The target was a DUF2188 domain-containing protein from Hyphomicrobiales.

Target sequence: MPITYHVVVAFGRDEEGNLVPMEPAEAPNAESARRRAQAAAAKHAGALAFSRTGDPNTGDFDEAKLTASYGDVDMSLLGE

Starting minibinder sequence: MKKEIKKIKKDHLKEAEKQGMSAKKARKELIKLFNDFVAENPDEPNLEEYKQELLREAELRLMRMEMKERERKKRAKKKLNQ

All structures and outcomes described here were predicted by computation, and none was tested in an experiment.

The first round made four changes in the binder's third helix: L60I, M63S, M67L and E71G. On the target, Leu60 had touched Glu26; Met63, Val7 and Arg52; Met67, Val9, Pro21 and Pro24; and Glu71, Val20. The set was predicted to be damaging, so the starting sequence remained the working design. The variant could not be placed reliably on the target. Shortening two methionines may have cost packing, and glycine may have loosened the helix.

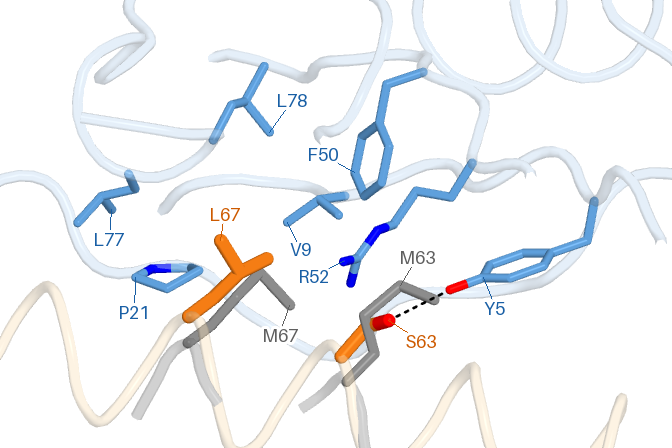
M67L and M63S near target Val9, Pro21 and Arg52, with old side chains gray, new ones orange and target residues blue. Only one of the repeated predictions is pictured each time, with dashes for its possible hydrogen bonds; the description keeps to bonds found in a majority of the models.

Round two tried M63Q alone, replacing the methionine that lay against target Val7 and Arg52. Predicted affinity was about the same, and the change was not kept. The glutamine touched target Phe50 and hydrogen-bonded to Arg52, perhaps offsetting the lost nonpolar contact.

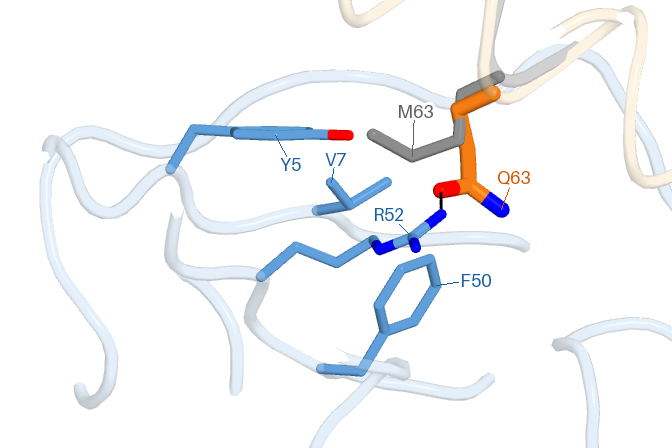
M63Q beside target Val7, Phe50 and Arg52.

Next came Q52S and E59F, also in the third helix. Gln52 had hydrogen-bonded to target Asn57, while Glu59 had rested on target Tyr5 and Phe61. The pair was predicted to be tolerated but was not adopted. Phe59 added target Val7 to those contacts, whereas Ser52 lost the hydrogen bond, so a gain and a loss may have cancelled.

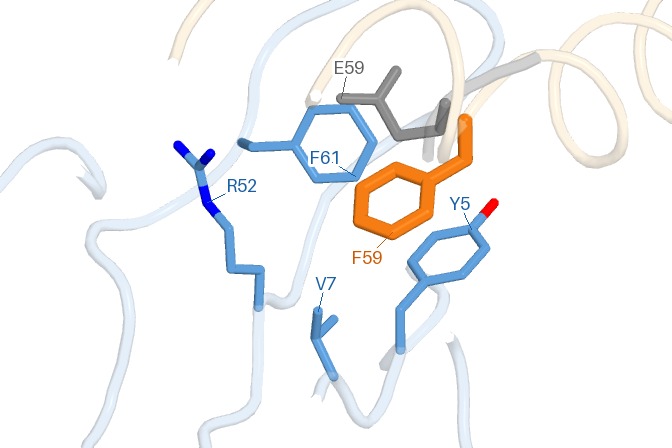
E59F among target Tyr5, Val7 and Phe61.

In round four, R56M replaced a third-helix arginine that formed a salt bridge with target Glu26 and met target Tyr5 through packing and a backbone hydrogen bond. Predicted affinity hardly moved, and Arg56 stayed. The methionine leaned on target Ile3 instead, suggesting that nonpolar contact could stand in for the polar ones.

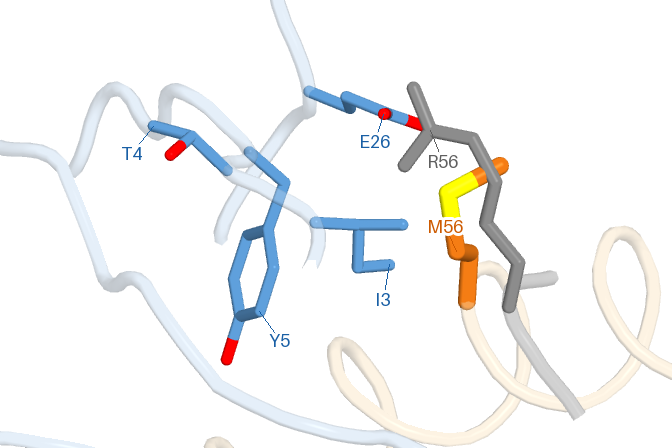
R56M with target Ile3, Tyr5 and Glu26.

Round five combined K51S, L55Y, E59Y and M67Y along the same helix. Lys51 had grazed target Asn57, Leu55 had touched target Pro56 and Asn57, and Glu59 and Met67 had covered the target patches around Tyr5 and Pro21. Predicted affinity was lower, and the set was dropped. No dependable bound structure emerged. Three bulky tyrosines might have crowded the interface, but no single change could be blamed.

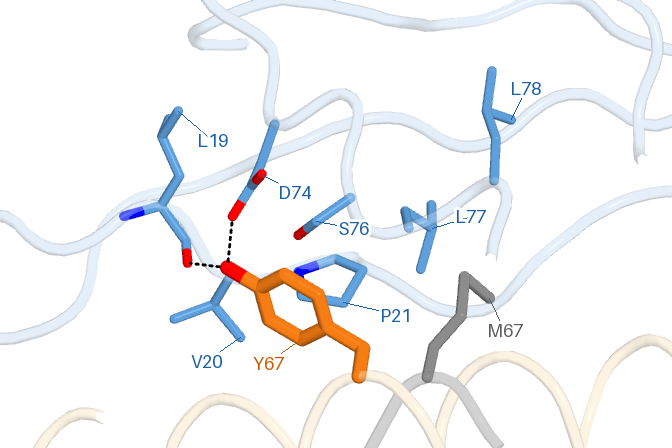
M67Y near target Val20, Pro21 and Leu77.

The sixth round, Q52E, put a charge on the binder residue that hydrogen-bonded to target Asn57. It was predicted to be tolerated, with no gain, and the working design kept glutamine. The glutamate still touched Asn57 without the hydrogen bond, which implied that this bond contributed little.

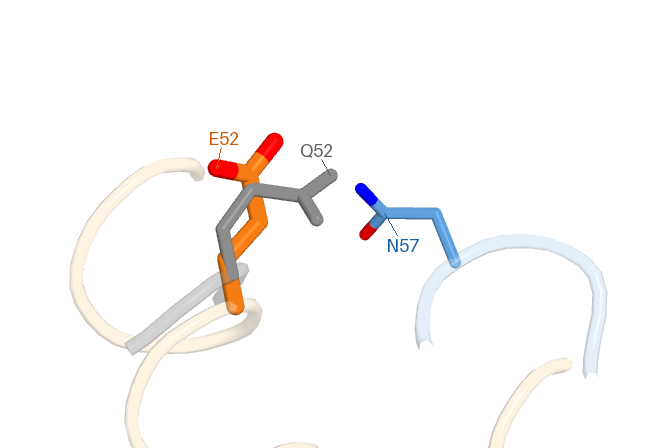
Q52E next to target Asn57.

Round seven paired R64H with E71L, farther along the third helix. Arg64 had lain against target Glu23 and Pro24, and Glu71 against target Val20. The pair was predicted to be advantageous and entered the working design. His64 kept the arginine's partners, added target Met22 and hydrogen-bonded to the backbone of target Pro21. Leu71 spanned target Val20 and Leu77. Either the hydrogen bond or the wider nonpolar coverage could have been responsible.

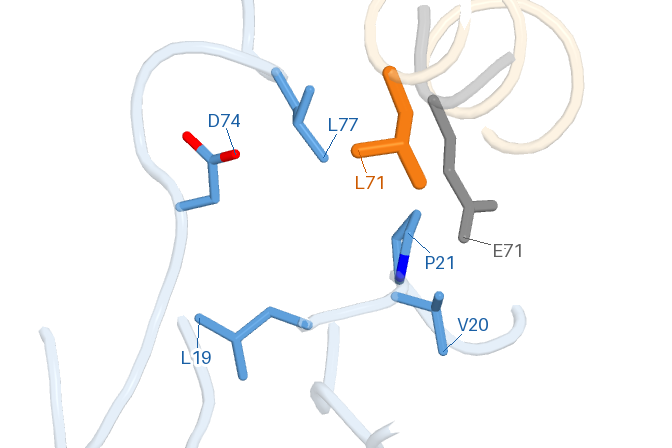
E71L with target Val20, Pro21 and Leu77.

With Q52F, round eight returned to the glutamine bonded to target Asn57. Predicted affinity was higher, and the change was carried forward. The ring reached target Ile3 and Pro56 as well as Asn57, and binder Arg56 regained a backbone hydrogen bond with target Tyr5 that had lapsed in the previous round. Phenylalanine probably covered a nonpolar patch that glutamine, glutamate and serine had left largely unused.

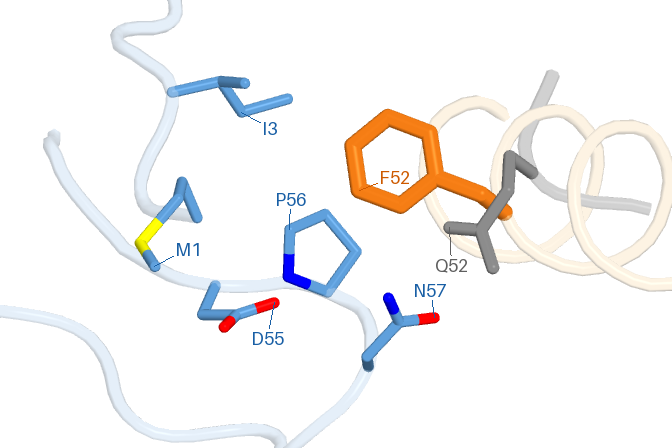
Q52F beside target Ile3, Pro56 and Asn57.

In round nine, E66R reversed the charge of a third-helix glutamate that formed a salt bridge with target Arg52. This change was predicted to be advantageous and joined the working design. Arg66 hydrogen-bonded to the backbone of target Gly79 and Glu80 and lay along Glu80. A long, positive side chain plausibly suited this acidic end of the target chain well enough to outweigh the lost bridge.

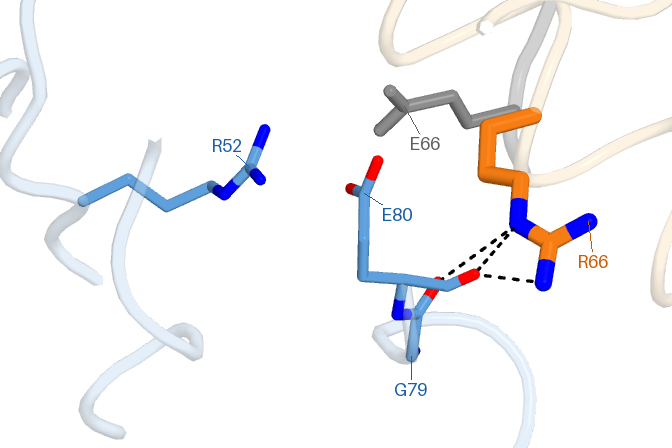
E66R with target Arg52, Gly79 and Glu80.

Round ten moved to the binder's second helix with I31Y, where isoleucine had sat against the target loop at Asn57 and Thr58. The variant had lower predicted affinity and was set aside. The tyrosine touched target Pro56, Thr58 and Gly59, but binder Phe52 lost target Ile3 and binder Leu55 lost target Pro56. The larger ring may have pushed this neighboring packing apart.

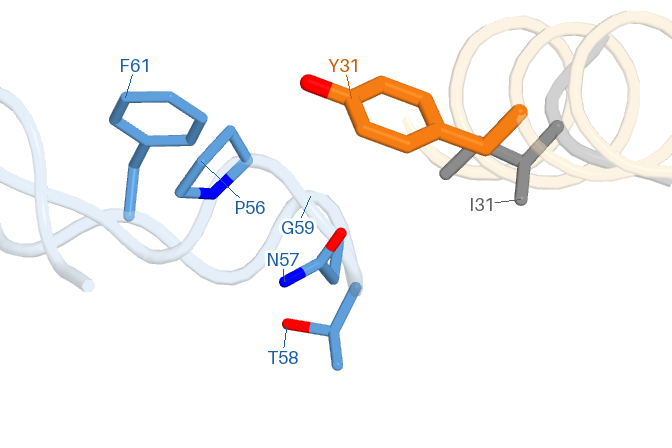
I31Y at the target loop containing Pro56, Asn57, Thr58 and Gly59.

E59S followed, shortening a glutamate that rested on target Tyr5 and Phe61 and by now also formed a salt bridge with target Arg52. It was predicted to be damaging, so Glu59 stayed. The serine hydrogen-bonded to Tyr5 but reached neither of the other two, suggesting that this position needed a longer side chain.

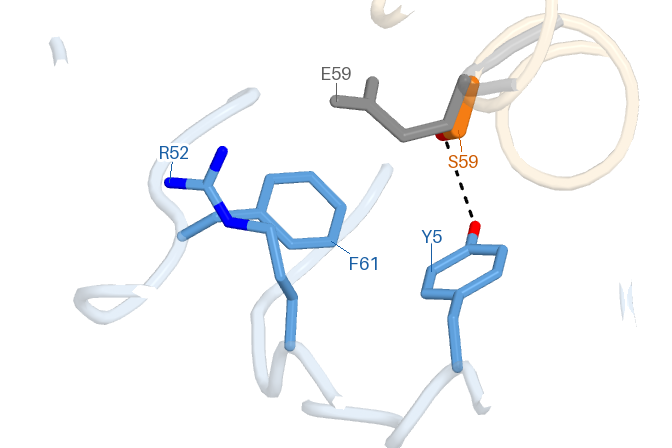
E59S near target Tyr5, Arg52 and Phe61.

Round twelve introduced R56Q, E59K, H64Y and L71D. On the target, Arg56 had engaged Ile3, Tyr5 and Glu26; Glu59, Tyr5, Arg52 and Phe61; His64, Pro21 through Pro24; and Leu71, Val20 and Leu77. Predicted affinity was far lower, and none was retained. The model found no trustworthy binding arrangement. Placing lysine near target Arg52 and aspartate against a nonpolar patch were plausible causes, though neither was tested alone.

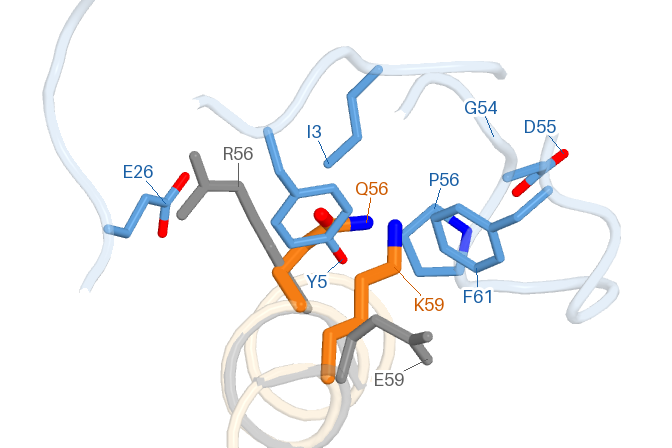
R56Q and E59K, overlaid on the working design's pose, near target Tyr5, Glu26 and Phe61.

Round thirteen made F34L and N35D in the second helix and K68M and L71Q in the third. Of the old residues, only Leu71 had consistently touched the target, at Val20 and Leu77. Together the changes were predicted to be advantageous, and all four were kept. Met68 settled onto target Val20 and Pro21, while Gln71 hydrogen-bonded to the backbone of target Leu19 and touched Pro21 and Leu77. Binder Lys79 also gained a salt bridge with target Glu16. These contacts offered a likely explanation, although Leu34 and Asp35, still without steady target partners, could have acted indirectly.

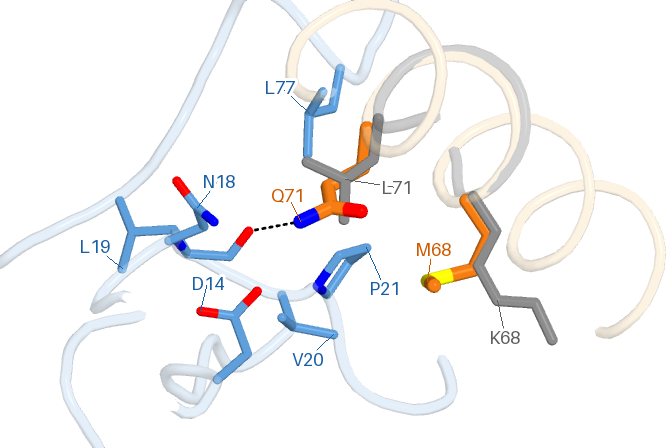
L71Q and K68M with target Leu19, Val20, Pro21 and Leu77.

In round fourteen, E59F was tried with M67V. Glu59 had contacted target Tyr5, Arg52 and Phe61, and Met67 had nestled among target Val9, Pro21, Leu77 and Leu78. Predicted affinity came out lower, leaving the working design unchanged. Phe59 added target Val7 but gave up the salt bridge, and Val67 no longer reached Val9 or Leu78. The earlier tolerance of E59F pointed toward the valine, but that test had included another change and preceded the bridge from Glu59.

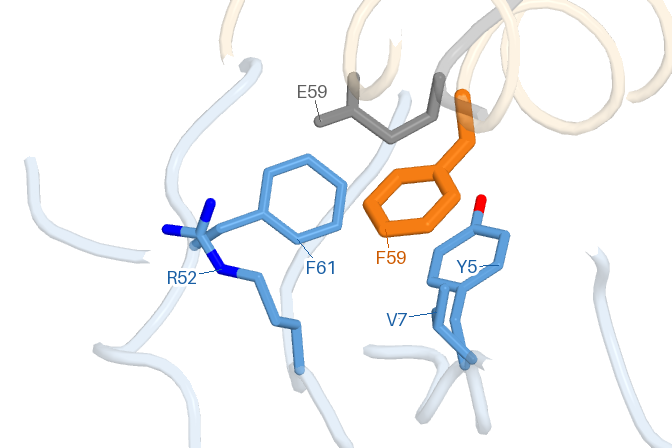
E59F beside target Tyr5, Val7, Arg52 and Phe61.

Round fifteen combined L60K and K74W in the third helix. Leu60 had touched target Glu26, while Lys74 had formed a salt bridge with target Asp74 and a hydrogen bond with target Ser76. The pair was predicted to be severely damaging and was discarded. Lys60 only brushed target Pro24 and Glu26, and Trp74 found no lasting partner. Losing the polar contacts of Lys74 probably mattered, though the weaker packing at position 60 may have too.

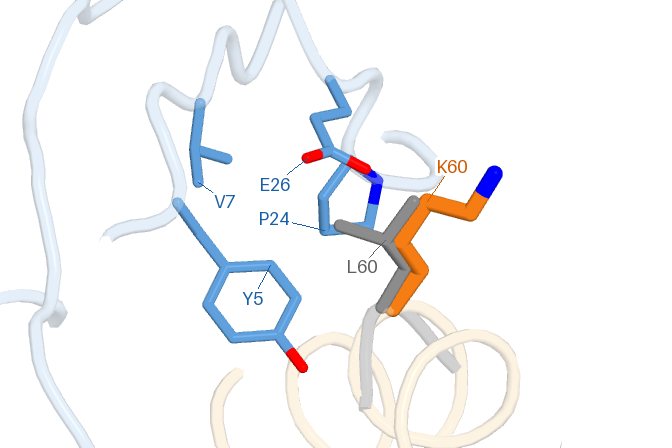
L60K near target Pro24 and Glu26.

Round sixteen tested R27H in the second helix, where arginine had touched target Gly59 and sat near the similarly charged target Arg52. Predicted affinity was much lower, and Arg27 was retained. The histidine kept the Gly59 contact and removed the apparent repulsion, yet binder Met63 lost target Arg52, and binder Arg66 lost its hydrogen bonds to target Gly79 and Glu80. The local contacts did not explain so large an effect; the binder may have shifted as a whole.

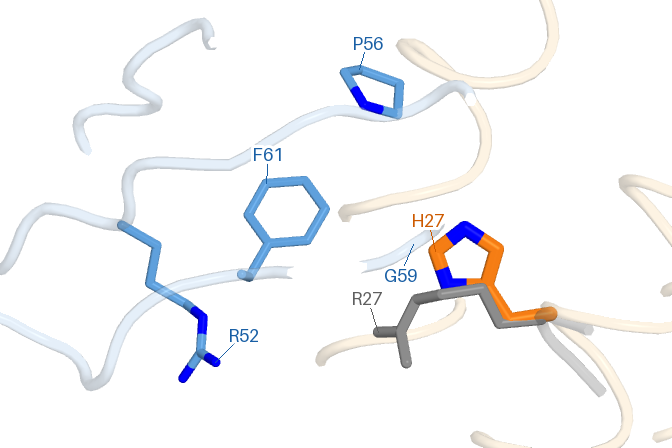
R27H with target Arg52, Gly59 and Phe61.

The best design was the one from round thirteen, which differed from the start by F34L, N35D, Q52F, R64H, E66R, K68M and E71Q. Its predicted affinity was far higher than that of the starting sequence, and its interface was modelled with confidence.

Final minibinder sequence: MKKEIKKIKKDHLKEAEKQGMSAKKARKELIKLLDDFVAENPDEPNLEEYKFELLREAELRLMHMRMMERQRKKRAKKKLNQ

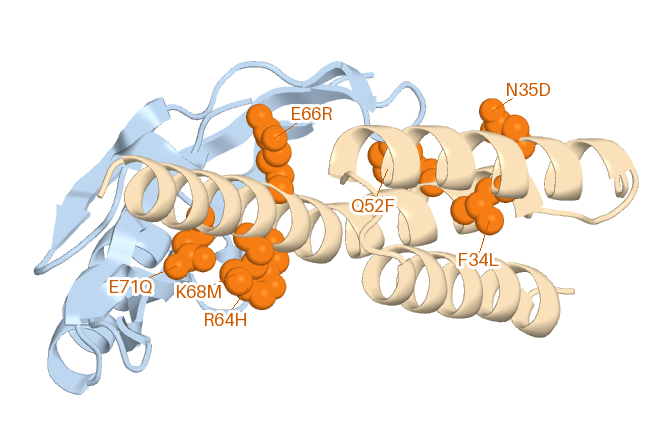
The final complex, with the target pale blue, the binder pale orange and side chains that differ from the start as orange spheres.

Overall, the predictions favored a binder whose third helix carried most of the interface, combining nonpolar packing with hydrogen bonds to the target's backbone. For packing, they favored an aromatic ring at binder position 52, over target Ile3 and Pro56, and designs with long, flexible methionines at 67 and 68, around target Pro21. For backbone bonds, they favored arginine at 66, along with histidine at 64 and glutamine at 71, although the latter two, like Met68, were introduced only alongside other changes.

The predictions also favored keeping binder Glu59 opposite target Arg52, binder Leu60 and Lys74 opposite target Glu26 and Asp74, and binder Arg27 and Ile31 against the target stretch from Asn57 to Gly59. Binder positions 56 and 63 allowed some latitude, accepting methionine and glutamine respectively. The changes to avoid were histidine at 27, a bulky tyrosine at 31 and a short serine at 59. With less certainty, because they came in combinations, the predictions also argued against replacing Met67 or Lys74 and against glycine or aspartate at 71.